# Tuning a minibinder against a GNAT acetyltransferase

The target is a GNAT family acetyltransferase from Alphaproteobacteria, or possibly one domain of it. Its site combines an exposed strand edge with a largely hydrophobic helix face, bordered by charged residues.

Target sequence: MTVEIKQATAPEDLRDAYGLVHALAEHEGSLEYLKITEEAFVKKAMGDSPEIFAFTAKLDGDIVGVATGFRRLHIWNGTHLVELDDLYVVEAARGFGIGTKLLYAVGALGKAENVPVRWMVNEDNEGAIRLYEHIGAKVWIKGVCWWTPENIPG

Starting 94-residue minibinder: FNVTFSELEVLSETETETRKKGTATKDGTEYKLLVFIFYFPEDDGSQDIVIVVQVTDPKGKKKQYISLIEDDDDDDILDEILANHFELAELIIQ

Computed backbone of the complex, before any changes:
């Protein structure tokens, strides 16, 4: 069995990554929240100054995992940080450490740029939190505020 | 697809990280390469190797690409690392 993890940069690889993000949204009943189109996803990940990044994991040539993210300014640090957005491995490919390998790939991006990597985890996901702490991440509990235009006074 | 790579010069080397520099040339254009090799140990004595290739074009614009190599075997690990970062640099330059 051969595991291949790399940053997706070619259009065909980026379409594969989007396909897995889309499949995840369908399976979770979250498709209404997936607003970005395949075309926009590919365009944002390509070019000289890509807005997002994507990593794919393939097992014997089949895409089985994806990690997406972007770089964001951290005002207090005065630098960017690497934000990991999605991290997903298909159920059939779990138990082979592919999720951890995707994390290591994103982690290496942070190491090479000498900036932190940040992501979210649900506070009740004890298994993921144990894994993240085992690999050296610190976990803090914070609320997320979401304030839509129709609810903003004025 | 004609890319020529220099020999890579070791900038630093620790137990967990190696940094190298070099150049790649395509169609008469020279690109600077900075290669990072990171080692992530696993509990079973194996390790994952993540190769980061940073390519800088003549205008100073940078691209960065990452690949991971599984290493459950200590044979030919250096040759595999060398093959992968040249291959990754080719993908960046395309």
């Amino acid at each position: 069995m051969t595991v291949e993890i790399k940053q997706a940069t070619a259009p065909e690889d980026l379409r594969d990554a989007y396909g897995l993000v889309h499949a995840l949204a369908e399976h979770e009943g979250s498709l209404e929240y997936l607003k970005i189109t395949e075309e926009a996803f590919v365009k944002k990940a390509m070019g000289d100054s890509p807005e997002i990044f994507a990593f794919t994991a393939k097992l014997d040539g089949d895409i089985v995992g994806v990690a997406t993210g972007f770089r964001r300014l951290h005002i207090w640090n005065g630098t960017h940080l690497v934000e990991l957005d999605d991290l997903y491995v298909v159920e059939a490919a779990r138990g082979f450490g592919i999720g951890t390998k995707l994390l290591y790939a994103v982690g290496a991006l942070g190491k090479a740029e000498n900036v932190p990597v940040r992501w979210m985890v649900n506070e009740d996901n004890e298994g993921a939190i144990r894994l993240y702490e085992h690999i050296g991440a610190k976990v803090w509990i914070k609320g997320v505020c979401w304030w839509t235009p129709e609810n903003i006074p004025g | 697809f004609n890319v020529t790579f220099s020999e890579l010069e070791v900038l630093s080397e620790t137990e967990t990280e190696t940094r190298k520099k070099g150049t790649a040339t395509k169609d008469g254009t020279e690109y600077k390469l900075l290669v990072f090799i990171f080692y992530f140990p696993e509990d079973d004595g194996s390790q994952d190797i993540v190769i980061v290739v940073q390519v800088t074009d003549p205008k100073g614009k940078k691209k960065q690409y990452i690949s991971l190599i599984e290493d459950d075997d200590d044979d030919d690990i250096l040759d595999e690392i060398l093959a992968n970062h040249f291959e990754l640099a080719e993908l960046i330059i395309q």

The binder's fifth strand pairs with the target's edge through backbone hydrogen bonds, from I66 to target Q7 and from L68 to target I5. Its third and fourth strands cover the target helix around Y104, A108 and A112. All structures and outcomes here come from comparing computer predictions, not from measurement.

## Round 1: V50A and L91E

Q: Do V50A and L91E make a better binder?

A: Yes, the prediction improves, and both are kept. On strand 4, V50 rests against target Y104 and A108, whereas alanine only grazes A108. On the binder's helix, position 91 goes from no lasting contact to a salt bridge with target K6. Binder I66 and L68 gain contacts with target A108 and Y104, respectively, so the smaller side chain may let the sheet settle differently.

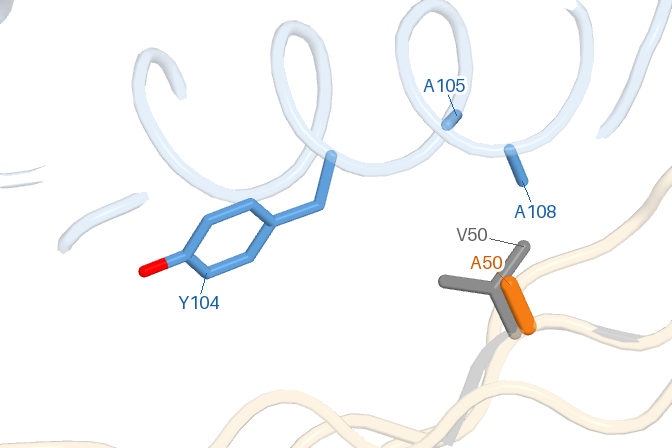
V50A near target Y104, A105 and A108, with the old side chain gray, the new one orange and target residues blue. Only one of the repeated predictions is pictured each time, with dashes for its possible hydrogen bonds; the text follows the consensus of the predictions, so the two can differ.

## Round 2: F38M, F40Y and D48E

Q: Do F38M, F40Y and D48E bring stronger predicted binding than the best design so far?

A: No, predicted binding weakens sharply. Beforehand, F38 lies against target A108, K111 and A112, F40 meets target Y104, and binder D48 forms a salt bridge with target K101. The variant cannot be placed reliably, perhaps because these helix contacts are all altered at once.

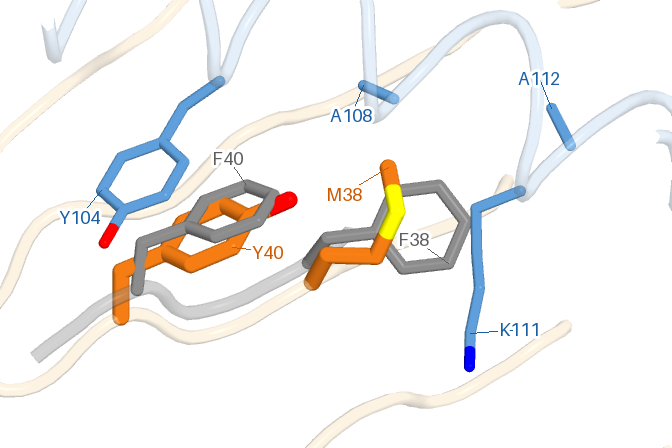
F38M and F40Y beside target Y104, A108, K111 and A112.

## Round 3: Q64H and L68W

Q: Is modelled binding impaired by Q64H and L68W?

A: Yes, severely, in the model. On strand 5, Q64 hydrogen bonds to target E113, and L68 nestles among target I5, K101 and Y104. The new arrangement is uncertain, but tryptophan may be too bulky, or histidine may miss the hydrogen bond.

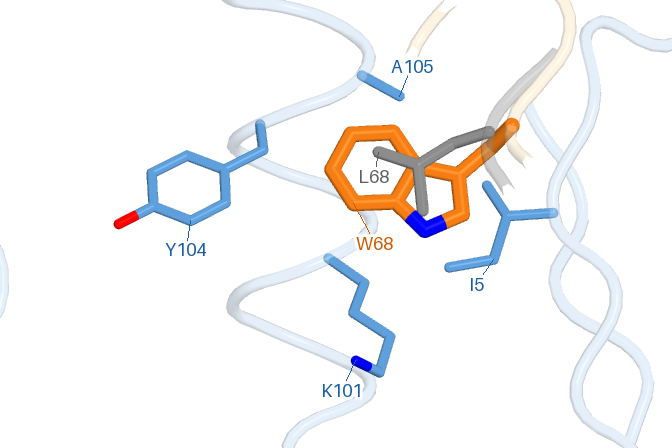
L68W among target I5, K101, Y104 and A105.

## Round 4: Y65F and E91L

Q: Do Y65F and E91L improve the binder?

A: No, it is predicted to be about the same, and neither is kept. Y65 leans on target Q7 and T9, which phenylalanine only brushes. Leucine at 91 gives up the salt bridge to target K6, suggesting that this pairing is dispensable.

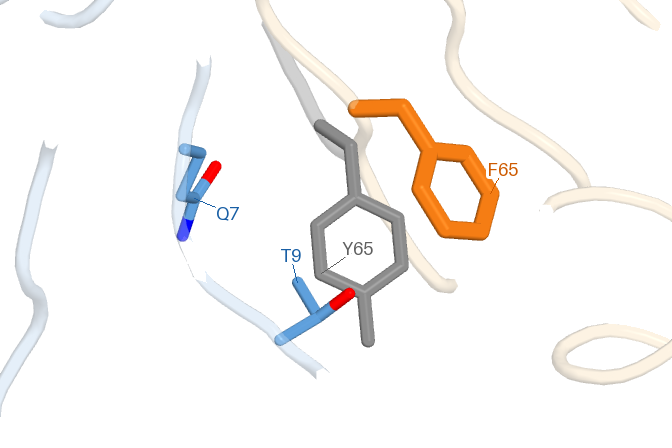
Y65F next to target Q7 and T9.

## Round 5: D48L, K61T and E91N

Q: Do D48L, K61T and E91N strengthen computed binding?

A: No, computed binding weakens. Binder positions 48, 61 and 91 lose their salt bridges to target K101, D48 and K6, respectively. The new leucine does sit against target K101 and Y104, but that packing apparently cannot make up for the lost charge pairs.

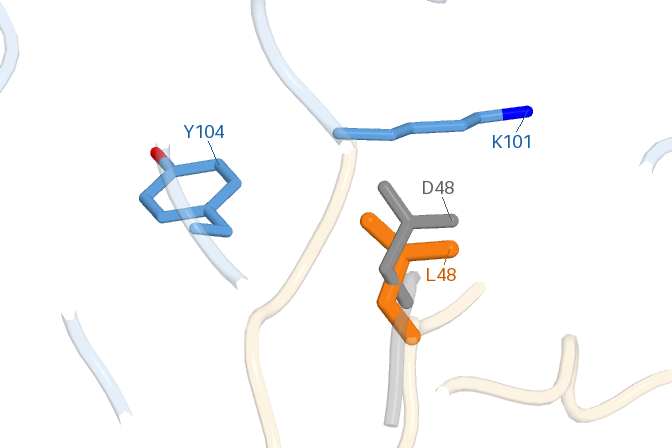
Binder D48L beside target K101 and Y104.

## Round 6: F38W, P41Y and S67M

Q: Do F38W, P41Y and S67M impair predicted binding?

A: Yes, the predicted loss is large. In the best design so far, F38 covers target A108, K111 and A112, P41 skims target Y104, and S67 touches target K6. Every replacement is bigger, so crowding is plausible, though no trustworthy complex emerges to show it.

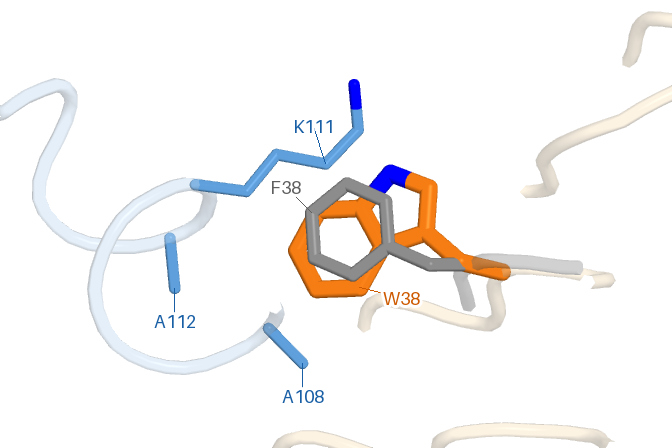
F38W against target A108, K111 and A112.

## Round 7: F40L and S67E

Q: Is the binder better with F40L and S67E?

A: No, it is predicted to be far worse, with no dependable placement. F40L removes an aromatic partner for target Y104, and S67E puts an acid beside target K6. Opposite charges might be expected to attract, but proximity does not guarantee a salt bridge.

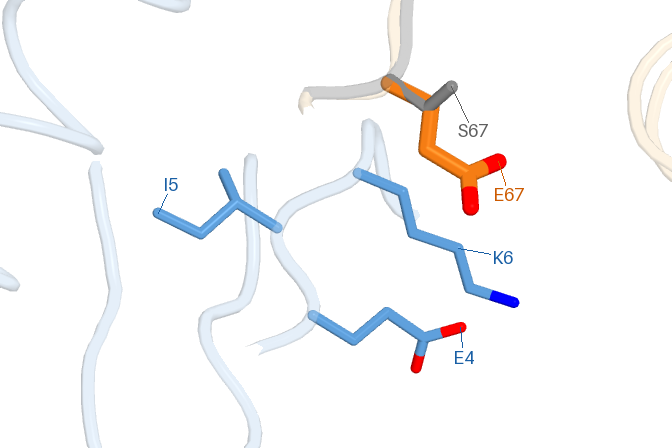
S67E alongside target E4, I5 and K6.

## Round 8: F38W and K63T

Q: Does stronger modelled binding result from F38W and K63T?

A: No, modelled binding is much weaker, and the geometry is unresolved. K63 hydrogen bonds to the backbone of target G47, probably beyond threonine's reach. Tryptophan may also fit poorly where F38 meets target A108, K111 and A112, although it is not tested alone.

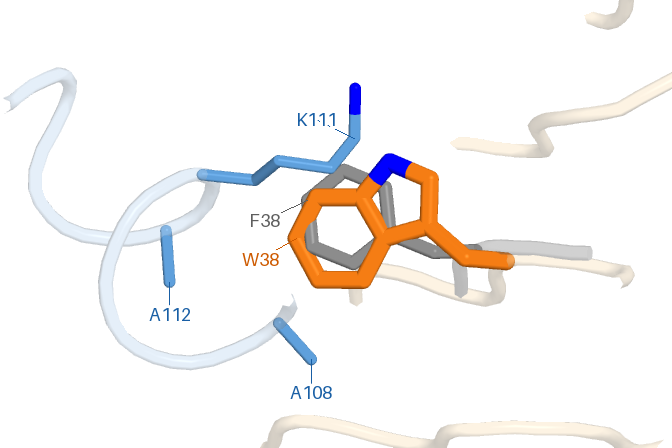
F38W facing target A108, K111 and A112.

## Round 9: S67D and L68F

Q: Does predicted binding suffer with S67D and L68F?

A: Yes, it is predicted to suffer greatly, and the new contacts are unclear. Both positions line the paired strand, S67 against target K6 and L68 against target I5, K101 and Y104. Aspartate is a poor strand former and could repel nearby target E4, while a rigid ring may not fit leucine's niche.

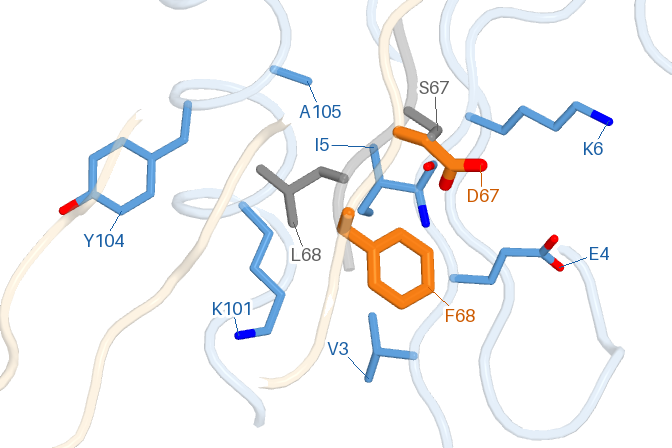
L68F and S67D, laid onto the earlier design's pose, near target E4, I5, K6, K101 and Y104.

## Round 10: F40L and E42Y

Q: Do F40L and E42Y make a better binder?

A: No, a worse one in the prediction. Leucine still meets target Y104, as F40 does, and so does tyrosine at 42, where glutamate hardly reaches it. Contact alone seems insufficient, and an aromatic ring at 40 may be the better match.

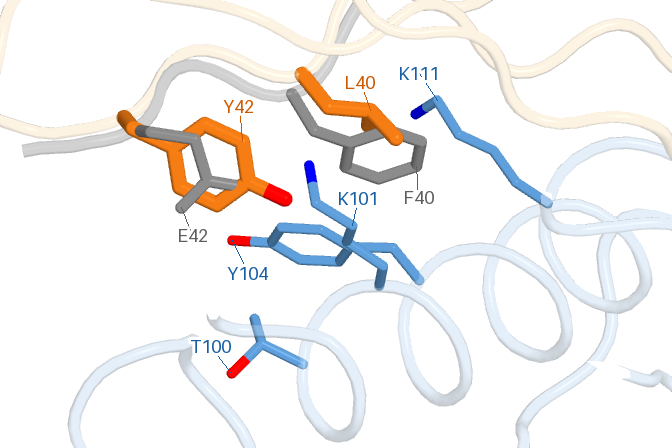
E42Y and F40L near target T100, K101, Y104 and K111.

## Round 11: F1G and H85A

Q: Do F1G and H85A bring stronger predicted binding?

A: Yes, predicted binding strengthens, and both carry forward. Neither the first residue nor helix position 85 holds a contact with the target, before or after. Binder D48 gains packing against target Y104 and binder Q64 loses packing against target E113, but these shifts do not clearly explain the gain.

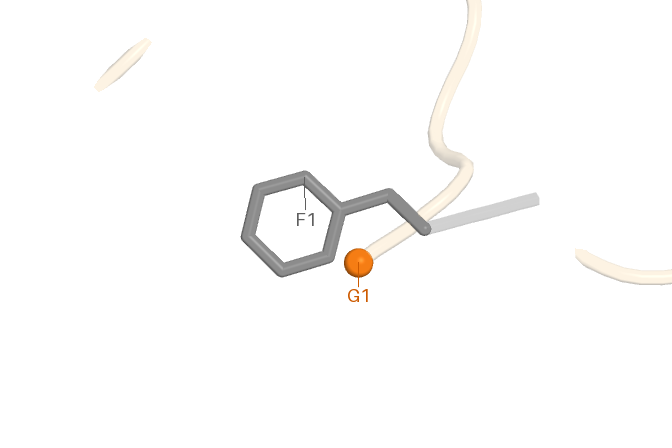
F1G, with the old binder laid onto the new pose and no target residue close enough to draw.

## Round 12: V10I, F36M and L78D

Q: Is computed binding impaired by V10I, F36M and L78D?

A: Not at all; computed binding is enhanced, and all three stay. On strand 3, methionine takes over phenylalanine's contact with target A112, so a ring seems unnecessary there. Binder positions 10 and 78 make no persistent target contact either way, leaving the improvement unexplained.

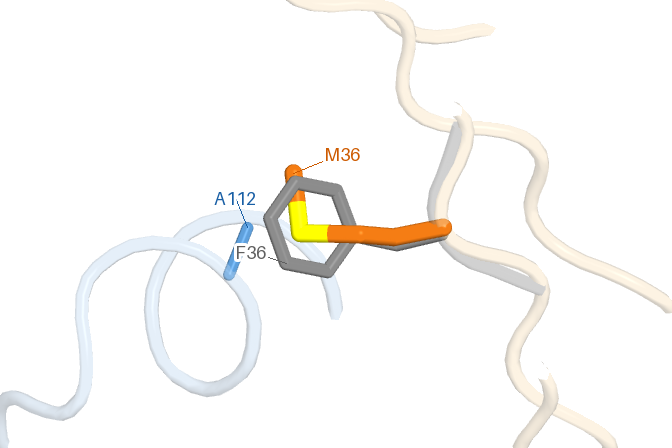
F36M beside target A112.

## Round 13: E42L, D48N and K59S

Q: Do E42L, D48N and K59S improve the binder?

A: No, the prediction worsens. Binder position 42 still only grazes target Y104, and loop position 59 remains unengaged. D48N trades the salt bridge with target K101 for a hydrogen bond and loses its packing against target Y104. As in round 5, the missing charge is a plausible but unproven cause.

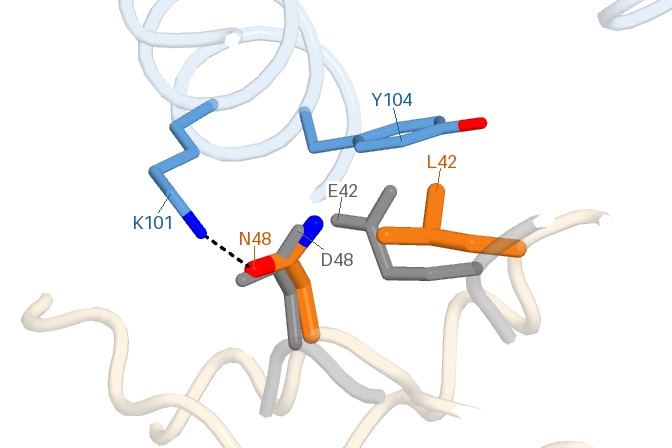
Binder D48N and E42L near target K101 and Y104.

## Round 14: Y65S, S67V and D73G

Q: Do Y65S, S67V and D73G strengthen modelled binding?

A: Yes, modelled binding is stronger, and all three are kept. Y65 rests on target T9, which serine scarcely reaches, while loop position 73 has no stable target contact in either form. Valine at 67 retains serine's contact with target K6. Its branched side chain favors strands and may steady the paired edge.

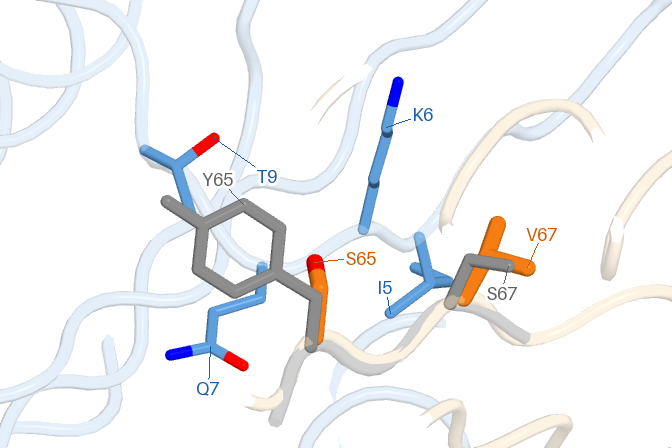
S67V and Y65S along target I5, K6, Q7 and T9.

## Round 15: F38L and K61F

Q: Is predicted binding impaired by F38L and K61F?

A: Yes, it is predicted to weaken. Leucine at 38 keeps target A108 and K111 but loses A112. Phenylalanine at 61 still touches target D48 but cannot form lysine's salt bridge. Either loss could be responsible.

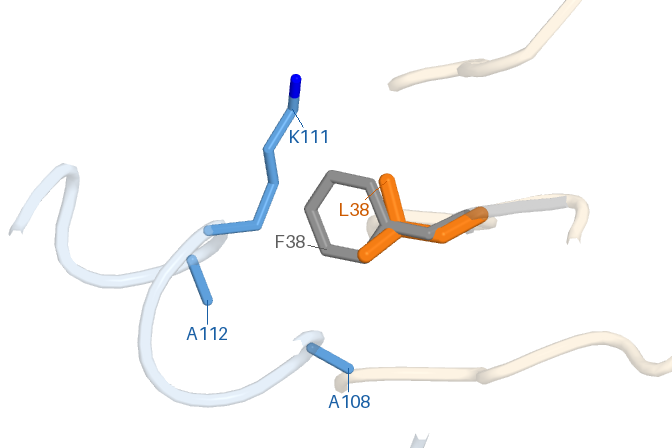
F38L beside target A108, K111 and A112.

## What this target wants

The best design overall comes from round 14 and also carries the mutations of rounds 1, 11 and 12. It is predicted to be far better than the start, with a confidently modelled interface.

Final sequence: GNVTFSELEILSETETETRKKGTATKDGTEYKLLVMIFYFPEDDGSQDIAIVVQVTDPKGKKKQSIVLIEDDGDDDIDDEILANAFELAEEIIQ

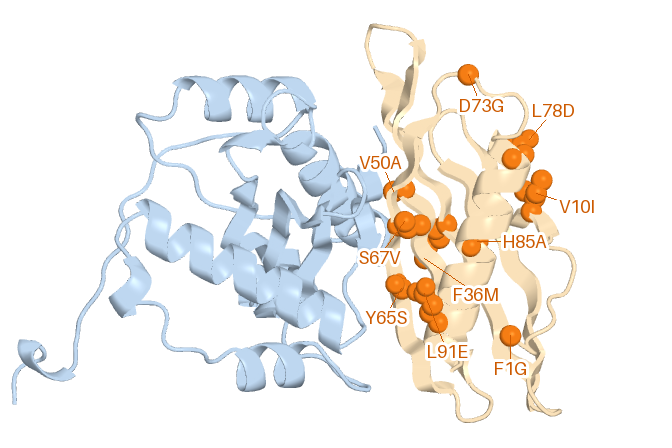
The final complex, with the target pale blue, the binder pale orange and side chains that differ from the start as orange spheres.

The predictions favor a binder strand paired with target I5 and Q7, carrying the medium-sized hydrophobic residues I66, V67 and L68. Against the target helix, they favor phenylalanine at binder positions 38 and 40, with M36 and V52 covering target A112.

Around this core, they favor complementary polar groups: binder D48 and E70 at target K101, binder K61 and K63 at target D48, and binder Q64 at target E113. Binder E91's salt bridge and a ring at 65 appear optional.

Because mutations arrive in groups, the warnings are inferences. The predictions argue against replacing binder F38 or F40, putting an aromatic at 68 or an acid at 67, and removing the charges at 48, 61 or 63.